Client: My target is an OsmC family peroxiredoxin from Chloroflexota: MLAVWTGDWSTMVRLIGGFMSEKVVLRQKSNFDTELWATDPEDAQAQELKPVEHVFALSPYGMLLASLAGCTAVLLTTYARNHQIGLEEVELRLQFDRDFAKDCEHCEEIGDLKEIIAEEIVFKGNLTPEQRKKLLAISRHCPIHRMVSEGIEVRSRVVDA

The starting design is an 83-residue minibinder: GGPKVEIKSRIEDGKQVVTIKIENKDKGLKVEVEAEYPVEDPAASAMRLLMLFVEAQALAILADIDDDLSEETLKEILEKLMQ

Predicted structure:
Amino acid sequence: MLAVWTGDWSTMVRLIGGFMSEKVVLRQKSNFDTELWATDPEDAQAQELKPVEHVFALSPYGMLLASLAGCTAVLLTTYARNHQIGLEEVELRLQFDRDFAKDCEHCEEIGDLKEIIAEEIVFKGNLTPEQRKKLLAISRHCPIHRMVSEGIEVRSRVVDA
Amino acid sequence: GGPKVEIKSRIEDGKQVVTIKIENKDKGLKVEVEAEYPVEDPAASAMRLLMLFVEAQALAILADIDDDLSEETLKEILEKLMQ
């Protein structure tokens, strides 16, 4: 038998490390009607968004994204309503991404990558530039937003029952 | 203290009954809303509870930082979220 080694390290890293390309989209209207959509977490190439009707439609990563989206949307919609800001709908588009050369233009090592959450916020309604800036600032009060932006330490121990 | 959110779910007479309480003692705010849902597949129920809990936490945080958010407005919004 002849052994042939291809040496494709790039393919092996992708198979072992796996990047979640899962996308979550949440829409919330001023009356708090909320829609949650996601790509199939089992298909890294999926582009089609489907309604999220149960937890198994999301991976654990998708659940984090959905939690961030829901928290952010309620902050924005509630603040806008309570302050007579004409926000008719907010749409949040979230996915994990890697911060490559774009954000590290002067980085000298590829190993300086970090994972980020890319969050796109669409405000629909009659809003001034000042109102848009205020709503963006309000979005940062979500505890999940703060936790993922600042990091959190997990301490684990085993205990007896 | 800070704001507190409590969510409870039970099955009663063939319906899922969900109760959400938001309390902020420092601001004298206390709301409680109850809603009933059809008994669903457990995975669908888990998704509903996750989103309701997350949304209620966000509402509680806003009530803590926005002095203009009244108890009546807080209750109204929570009712809308649970519909």

How does it sit?

Consultant: Its first helix runs from target Val55, where binder Ala43 makes a backbone hydrogen bond, past target Cys71 and Val74 to Tyr79. The following loop meets target Asn82 and His83, and the second helix lies against target Phe32 and Arg81. All structures and binding changes here come from a model's assessment of each variant's interface, not from measurement. Each trial alters the best binder so far, the incumbent.

Client: Trial 1 is Ala43→Asn/Leu59→Ala/Ile61→Met/Leu81→Gln. What happens?

Consultant: Ala43 sits by target His54, Val55 and Phe56, while the other three cover target Thr78, Pro143, Phe32 and Val74. Predicted affinity falls sharply, and the binder has no reliable placement. Losing two leucines may strip away nonpolar packing, though no single substitution can be blamed.

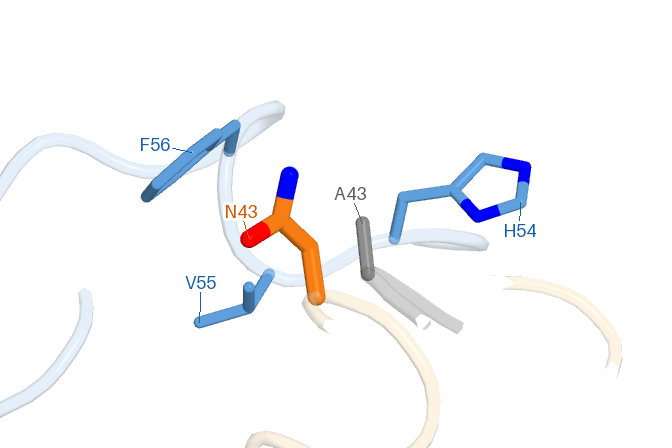
Ala43→Asn beside target His54, Val55 and Phe56, with the old side chain gray, the new one orange and target residues blue. Throughout, dashed lines are the polar contacts of just the one model drawn; the text follows the consensus of the predictions, so the two can differ.

Client: And trial 2, Glu79→Lys?

Consultant: Glu79, on the second helix, has no persistent target contact. Predicted binding is essentially unchanged, so the starting design stays. Lysine finds no partner either, which probably explains why reversing the charge matters little.

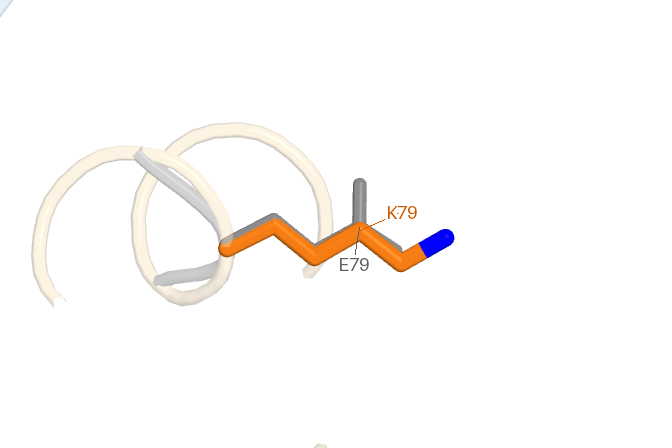
Glu79→Lys, with no target residue near enough to draw.

Client: Trial 3 combines Leu50→Ile/Asp66→Leu/Glu76→Arg/Lys80→Glu.

Consultant: Leu50 grazes target Ser67, and Asp66 hydrogen-bonds to target His83. Glu76 forms a salt bridge with target Arg81, which also lies near the like-charged Lys80. The set is predicted to be harmless, but brings no gain and is not kept. Glu80 takes over the salt bridge, and binder Asp68 gains hydrogen bonds to target Asn82 and His83 as position 66 loses its own. These trades may cancel.

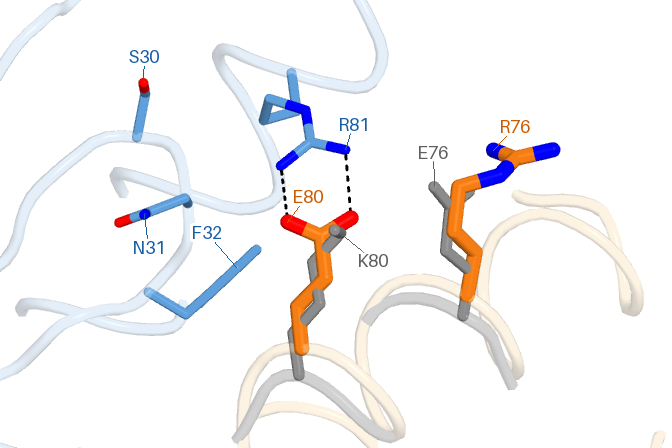
Lys80→Glu and Glu76→Arg near target Asn31, Phe32 and Arg81.

Client: What about trial 4, Ala46→Phe/Glu55→Arg/Asp66→Glu/Leu81→Gln?

Consultant: Ala46 rests on target Val55, Glu55 and Leu81 share target Val74, and Asp66 meets target Tyr79 and His83. The modelled interaction gets much weaker, with no dependable arrangement to inspect. Phenylalanine might crowd the space alanine fills, or glutamine might be too polar for leucine's site.

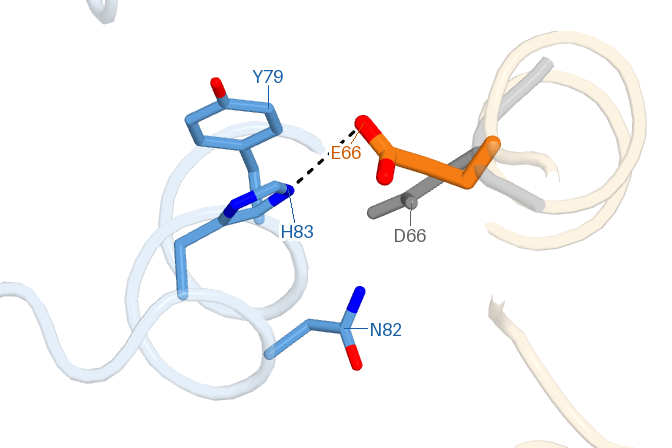
Asp66→Glu beside target Tyr79, Asn82 and His83.

Client: Trial 5 makes Ala43→Lys/Leu59→Met/Ile65→Met/Leu81→Phe.

Consultant: In that order, the original residues touch the target at Phe56, Thr78, His141 and Phe32, among other spots. The combination is computed to be strongly unfavorable. Its position on the target is uncertain, so crowding by the larger lysine or phenylalanine is only a guess.

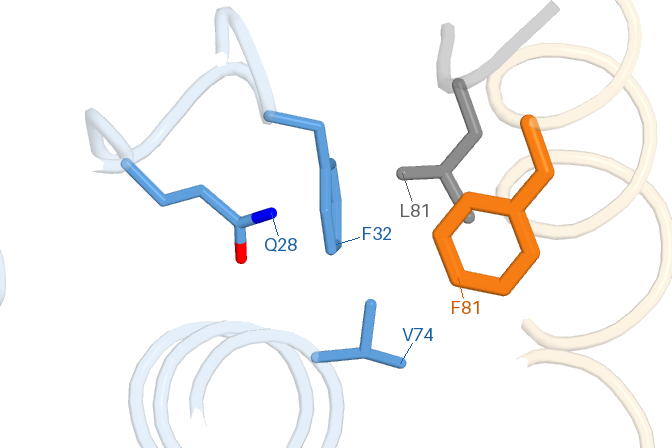
Leu81→Phe among target Gln28, Phe32 and Val74.

Client: How does trial 6, Ala43→Val/Ala44→Val/Glu76→Arg/Lys80→Arg, fare?

Consultant: Both alanines lie near target His54, Ala44 only loosely, while Glu76 and Lys80 flank target Arg81. Predicted binding is greatly reduced. Arg80 gains a salt bridge to target Asp33, but position 76 loses its own. The backbone bond to target Val55 also goes, and binder Met47 leaves target Val52 and His54. Branched valines may unseat the start of the helix.

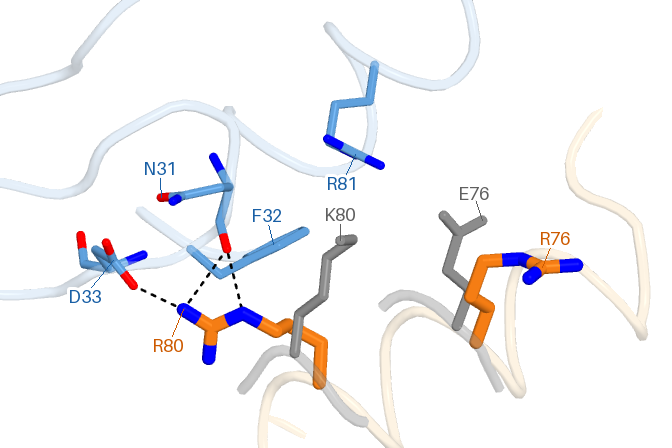
Lys80→Arg and Glu76→Arg with target Asn31, Phe32, Asp33 and Arg81.

Client: Trial 7 is Ala44→Glu/Met51→Glu/Glu55→Asp/Ala58→Gly.

Consultant: All lie on the first helix. Ala44 skims target Glu53, Met51 touches target Ala66, Glu55 meets target Val74, and Ala58 nestles against target Cys71, Val74 and Leu75. Predicted affinity drops steeply, leaving no trustworthy binding mode. Added negative charge may suit this partly nonpolar surface poorly, and glycine tends to loosen helices.

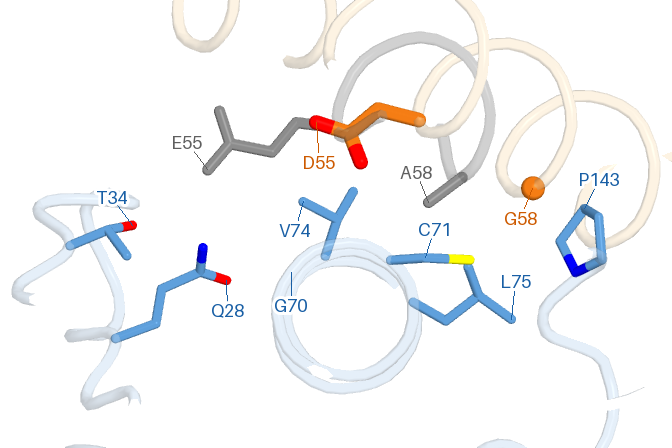
Glu55→Asp and Ala58→Gly near target Thr34, Cys71, Val74 and Leu75.

Client: And Ala43→Asn/Leu62→His/Asp66→Ala/Leu81→Phe in trial 8?

Consultant: Leu62 lies across target Leu75, Thr78 and Tyr79. Ala43 and Asp66 hydrogen-bond to target Val55 and His83 respectively, and Leu81 leans on target Phe32. This is predicted to be very harmful. No clear complex emerges, but polar histidine could be a poor match for the patch Leu62 covers.

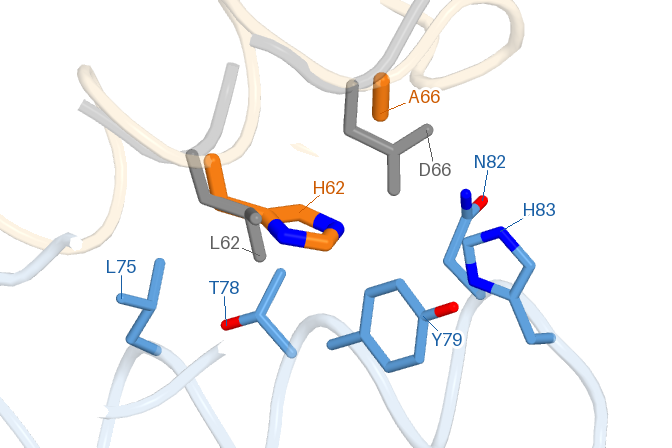
Leu62→His and Asp66→Ala beside target Leu75, Thr78, Tyr79 and His83.

Client: Trial 9 tries Met51→Arg/Ala58→Val/Leu62→Val.

Consultant: These residues follow the target helix from Ala66 through Cys71 to Tyr79. The modelled interaction weakens drastically, and the docking becomes unreliable. Arginine may bury a charge, while valine could be too bulky at 58 and too short at 62.

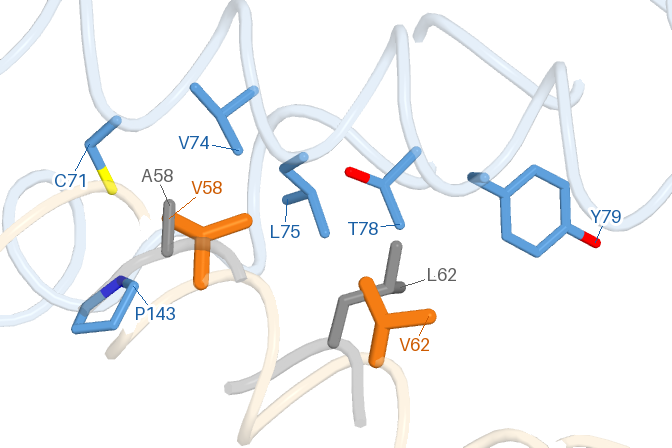
Ala58→Val and Leu62→Val with target Cys71, Val74, Leu75 and Tyr79.

Client: What of trial 10, Met47→Ala/Met51→Phe/Ile61→Gln/Asp66→Ile?

Consultant: Met47 reaches among target Val52, His54, Val55 and Leu58, and the others meet target Ala66, Pro143 and His83 respectively. Predicted binding is far poorer, so the starting design remains the incumbent. The new contacts cannot be trusted, though trimming Met47 plausibly leaves a gap.

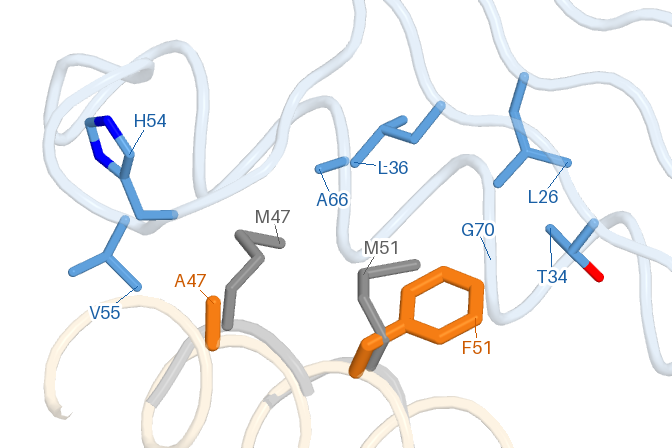
Met47→Ala and Met51→Phe, overlaid on the earlier design's pose, near target Leu36, His54, Val55 and Ala66.

Client: Trial 11 is Ala43→Pro/Phe53→His/Ile61→His/Thr73→Asp.

Consultant: Ala43 holds the backbone bond to target Val55, Phe53 has no lasting target contact, Ile61 rests on target Pro143, and Thr73 brushes target Asn82. Predicted affinity rises, and this becomes the incumbent. Pro43 keeps the bond and may steady the helix's first turn. His61 adds a hydrogen bond to the backbone of target His141, Asp73 forms a salt bridge with target Arg81, and His53 stays off the interface. These gains may outweigh losses such as binder Asp66's bond to target His83, but the credit cannot be divided.

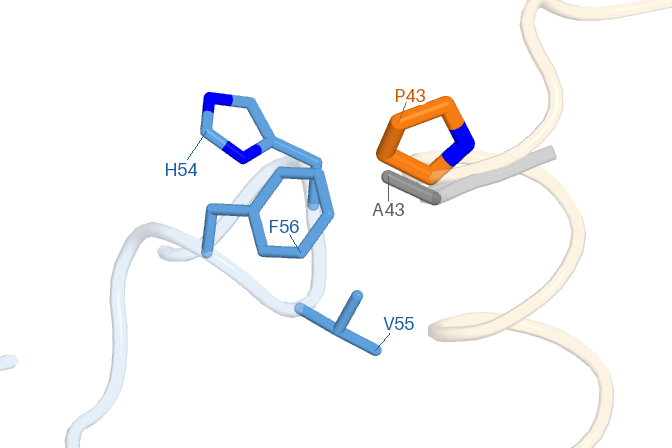
Ala43→Pro beside target His54, Val55 and Phe56.

Client: How about Lys25→Glu/Leu50→Phe/Glu79→Lys in trial 12?

Consultant: None of the three consistently touches the target in the incumbent. Predicted binding is improved, and all are carried forward. Phe50 reaches from the first helix to target Met63, and binder Met47 picks up target Glu53. Aromatic packing against methionine is a likely explanation, since Lys79 and the loop residue Glu25 still have no partner, but Phe50 is not tested alone.

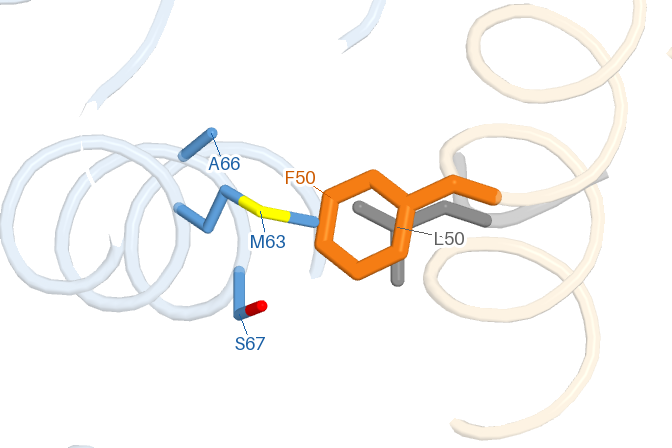
Leu50→Phe near target Met63, Ala66 and Ser67.

Client: Trial 13 is Leu62→Met.

Consultant: Leu62 now contacts target Leu75 and Thr78, but no longer Tyr79. The modelled interaction gets stronger, and Met62 joins the incumbent. It keeps those neighbors and also reaches target Tyr79. Here the gain belongs to one substitution, probably because a longer, flexible nonpolar chain fits the patch better.

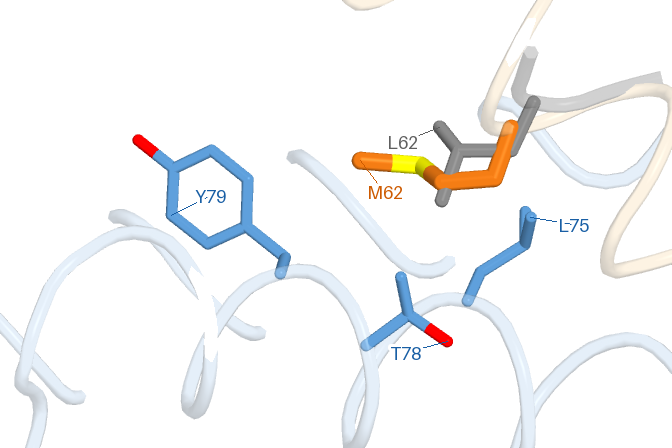
Leu62→Met with target Leu75, Thr78 and Tyr79.

Client: Trial 14 is Leu59→Ile.

Consultant: Leu59 only grazes target Val74 and Thr78 at this stage. The substitution is computed to be unfavorable, so leucine stays. Isoleucine actually sits more firmly on both, so the contacts do not explain the result. Its branching near the backbone may suit the helix less well.

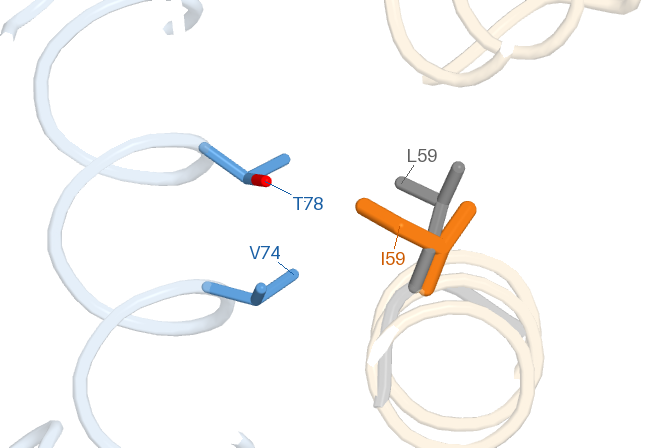
Leu59→Ile beside target Val74 and Thr78.

Client: What does trial 15, Phe50→Leu/Met51→Leu/Val54→His, do?

Consultant: Phe50 lies on target Met63, Met51 now on target Leu36, and Val54 against target Ser67 and Gly70. Predicted affinity falls a long way, with no credible placement. The helices approach closely at that glycine, so histidine may not fit, and removing the ring at 50 could add to the cost.

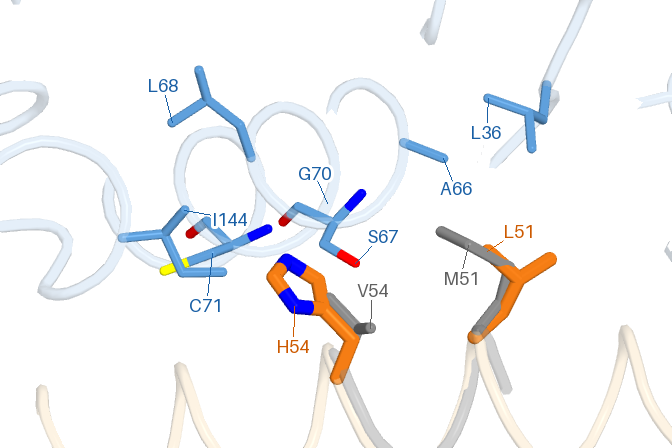
Val54→His and Met51→Leu, overlaid on the earlier design's pose, near target Leu36, Ser67, Gly70 and Cys71.

Client: Trial 16 makes Pro43→Ala/His61→Gln/Met62→Leu/Asp73→Thr.

Consultant: Pro43 and His61 bond to the target backbone at Val55 and His141, Met62 reaches target Tyr79, and Asp73 pairs with target Arg81. Predicted binding is sharply reduced. Ala43 keeps proline's contacts, but the links to target His141, Tyr79 and Arg81 from the other three positions vanish, suggesting that they matter collectively.

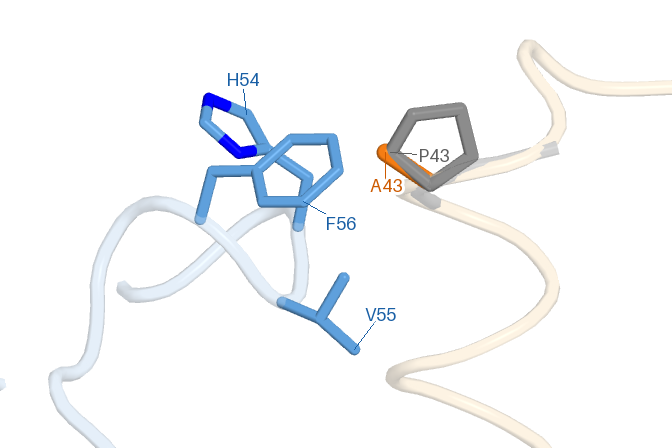
Pro43→Ala beside target His54, Val55 and Phe56.

Client: And trial 17, Met47→Phe?

Consultant: Met47 touches target Val52 through Val55, plus Leu58. Predicted affinity holds about level, and methionine is retained. The ring trades target Leu58 for Leu36, which binder Met51 then loses, so the packing seems merely redistributed.

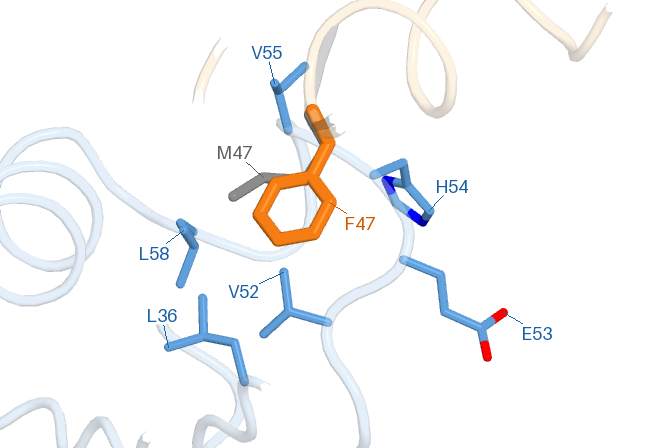
Met47→Phe among target Leu36, Val52, Glu53, His54, Val55 and Leu58.

Client: Which design comes out best?

Consultant: The incumbent from trial 13, whose predicted binding is far better than the start's and whose interface is modelled with confidence. It carries Lys25→Glu/Ala43→Pro/Leu50→Phe/Phe53→His/Ile61→His/Leu62→Met/Thr73→Asp/Glu79→Lys.

Its sequence is: GGPKVEIKSRIEDGKQVVTIKIENEDKGLKVEVEAEYPVEDPPASAMRLFMLHVEAQALAHMADIDDDLSEEDLKEILKKLMQ

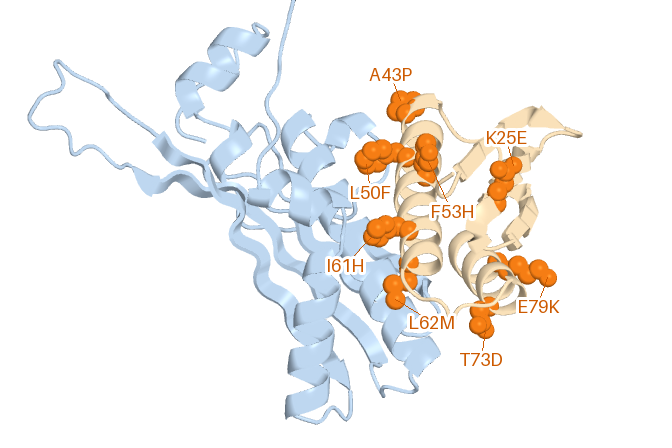
The whole final complex, with the target pale blue, the binder pale orange and side chains that differ from the start as orange spheres.

Client: So what does this target want from a binder?

Consultant: The predictions favor a closely fitted, mostly nonpolar first helix with hydrogen bonds toward either end. Proline or alanine at binder position 43 preserves the backbone bond to target Val55, and histidine at 61 reaches the backbone of target His141. Between them, the favored design has a large hydrophobic residue at 47, where methionine and phenylalanine do about equally well, an aromatic ring at 50 against target Met63, methionine at 51, and compact residues at 54 and 58. Methionine at 62, spanning target Leu75, Thr78 and Tyr79, has the clearest individual support. On the second helix, acidic side chains at 73 and 76 complement target Arg81, while binder Ile77 and Leu81 cover target Phe32.

The predictions disfavor isoleucine at 59. They also count against bulk at 46, 54 or 58, charge at 51, a shortened side chain at 47, asparagine, lysine or valine at 43, and glutamine or phenylalanine at 81. Those warnings are less certain, because each comes from substitutions made in combination.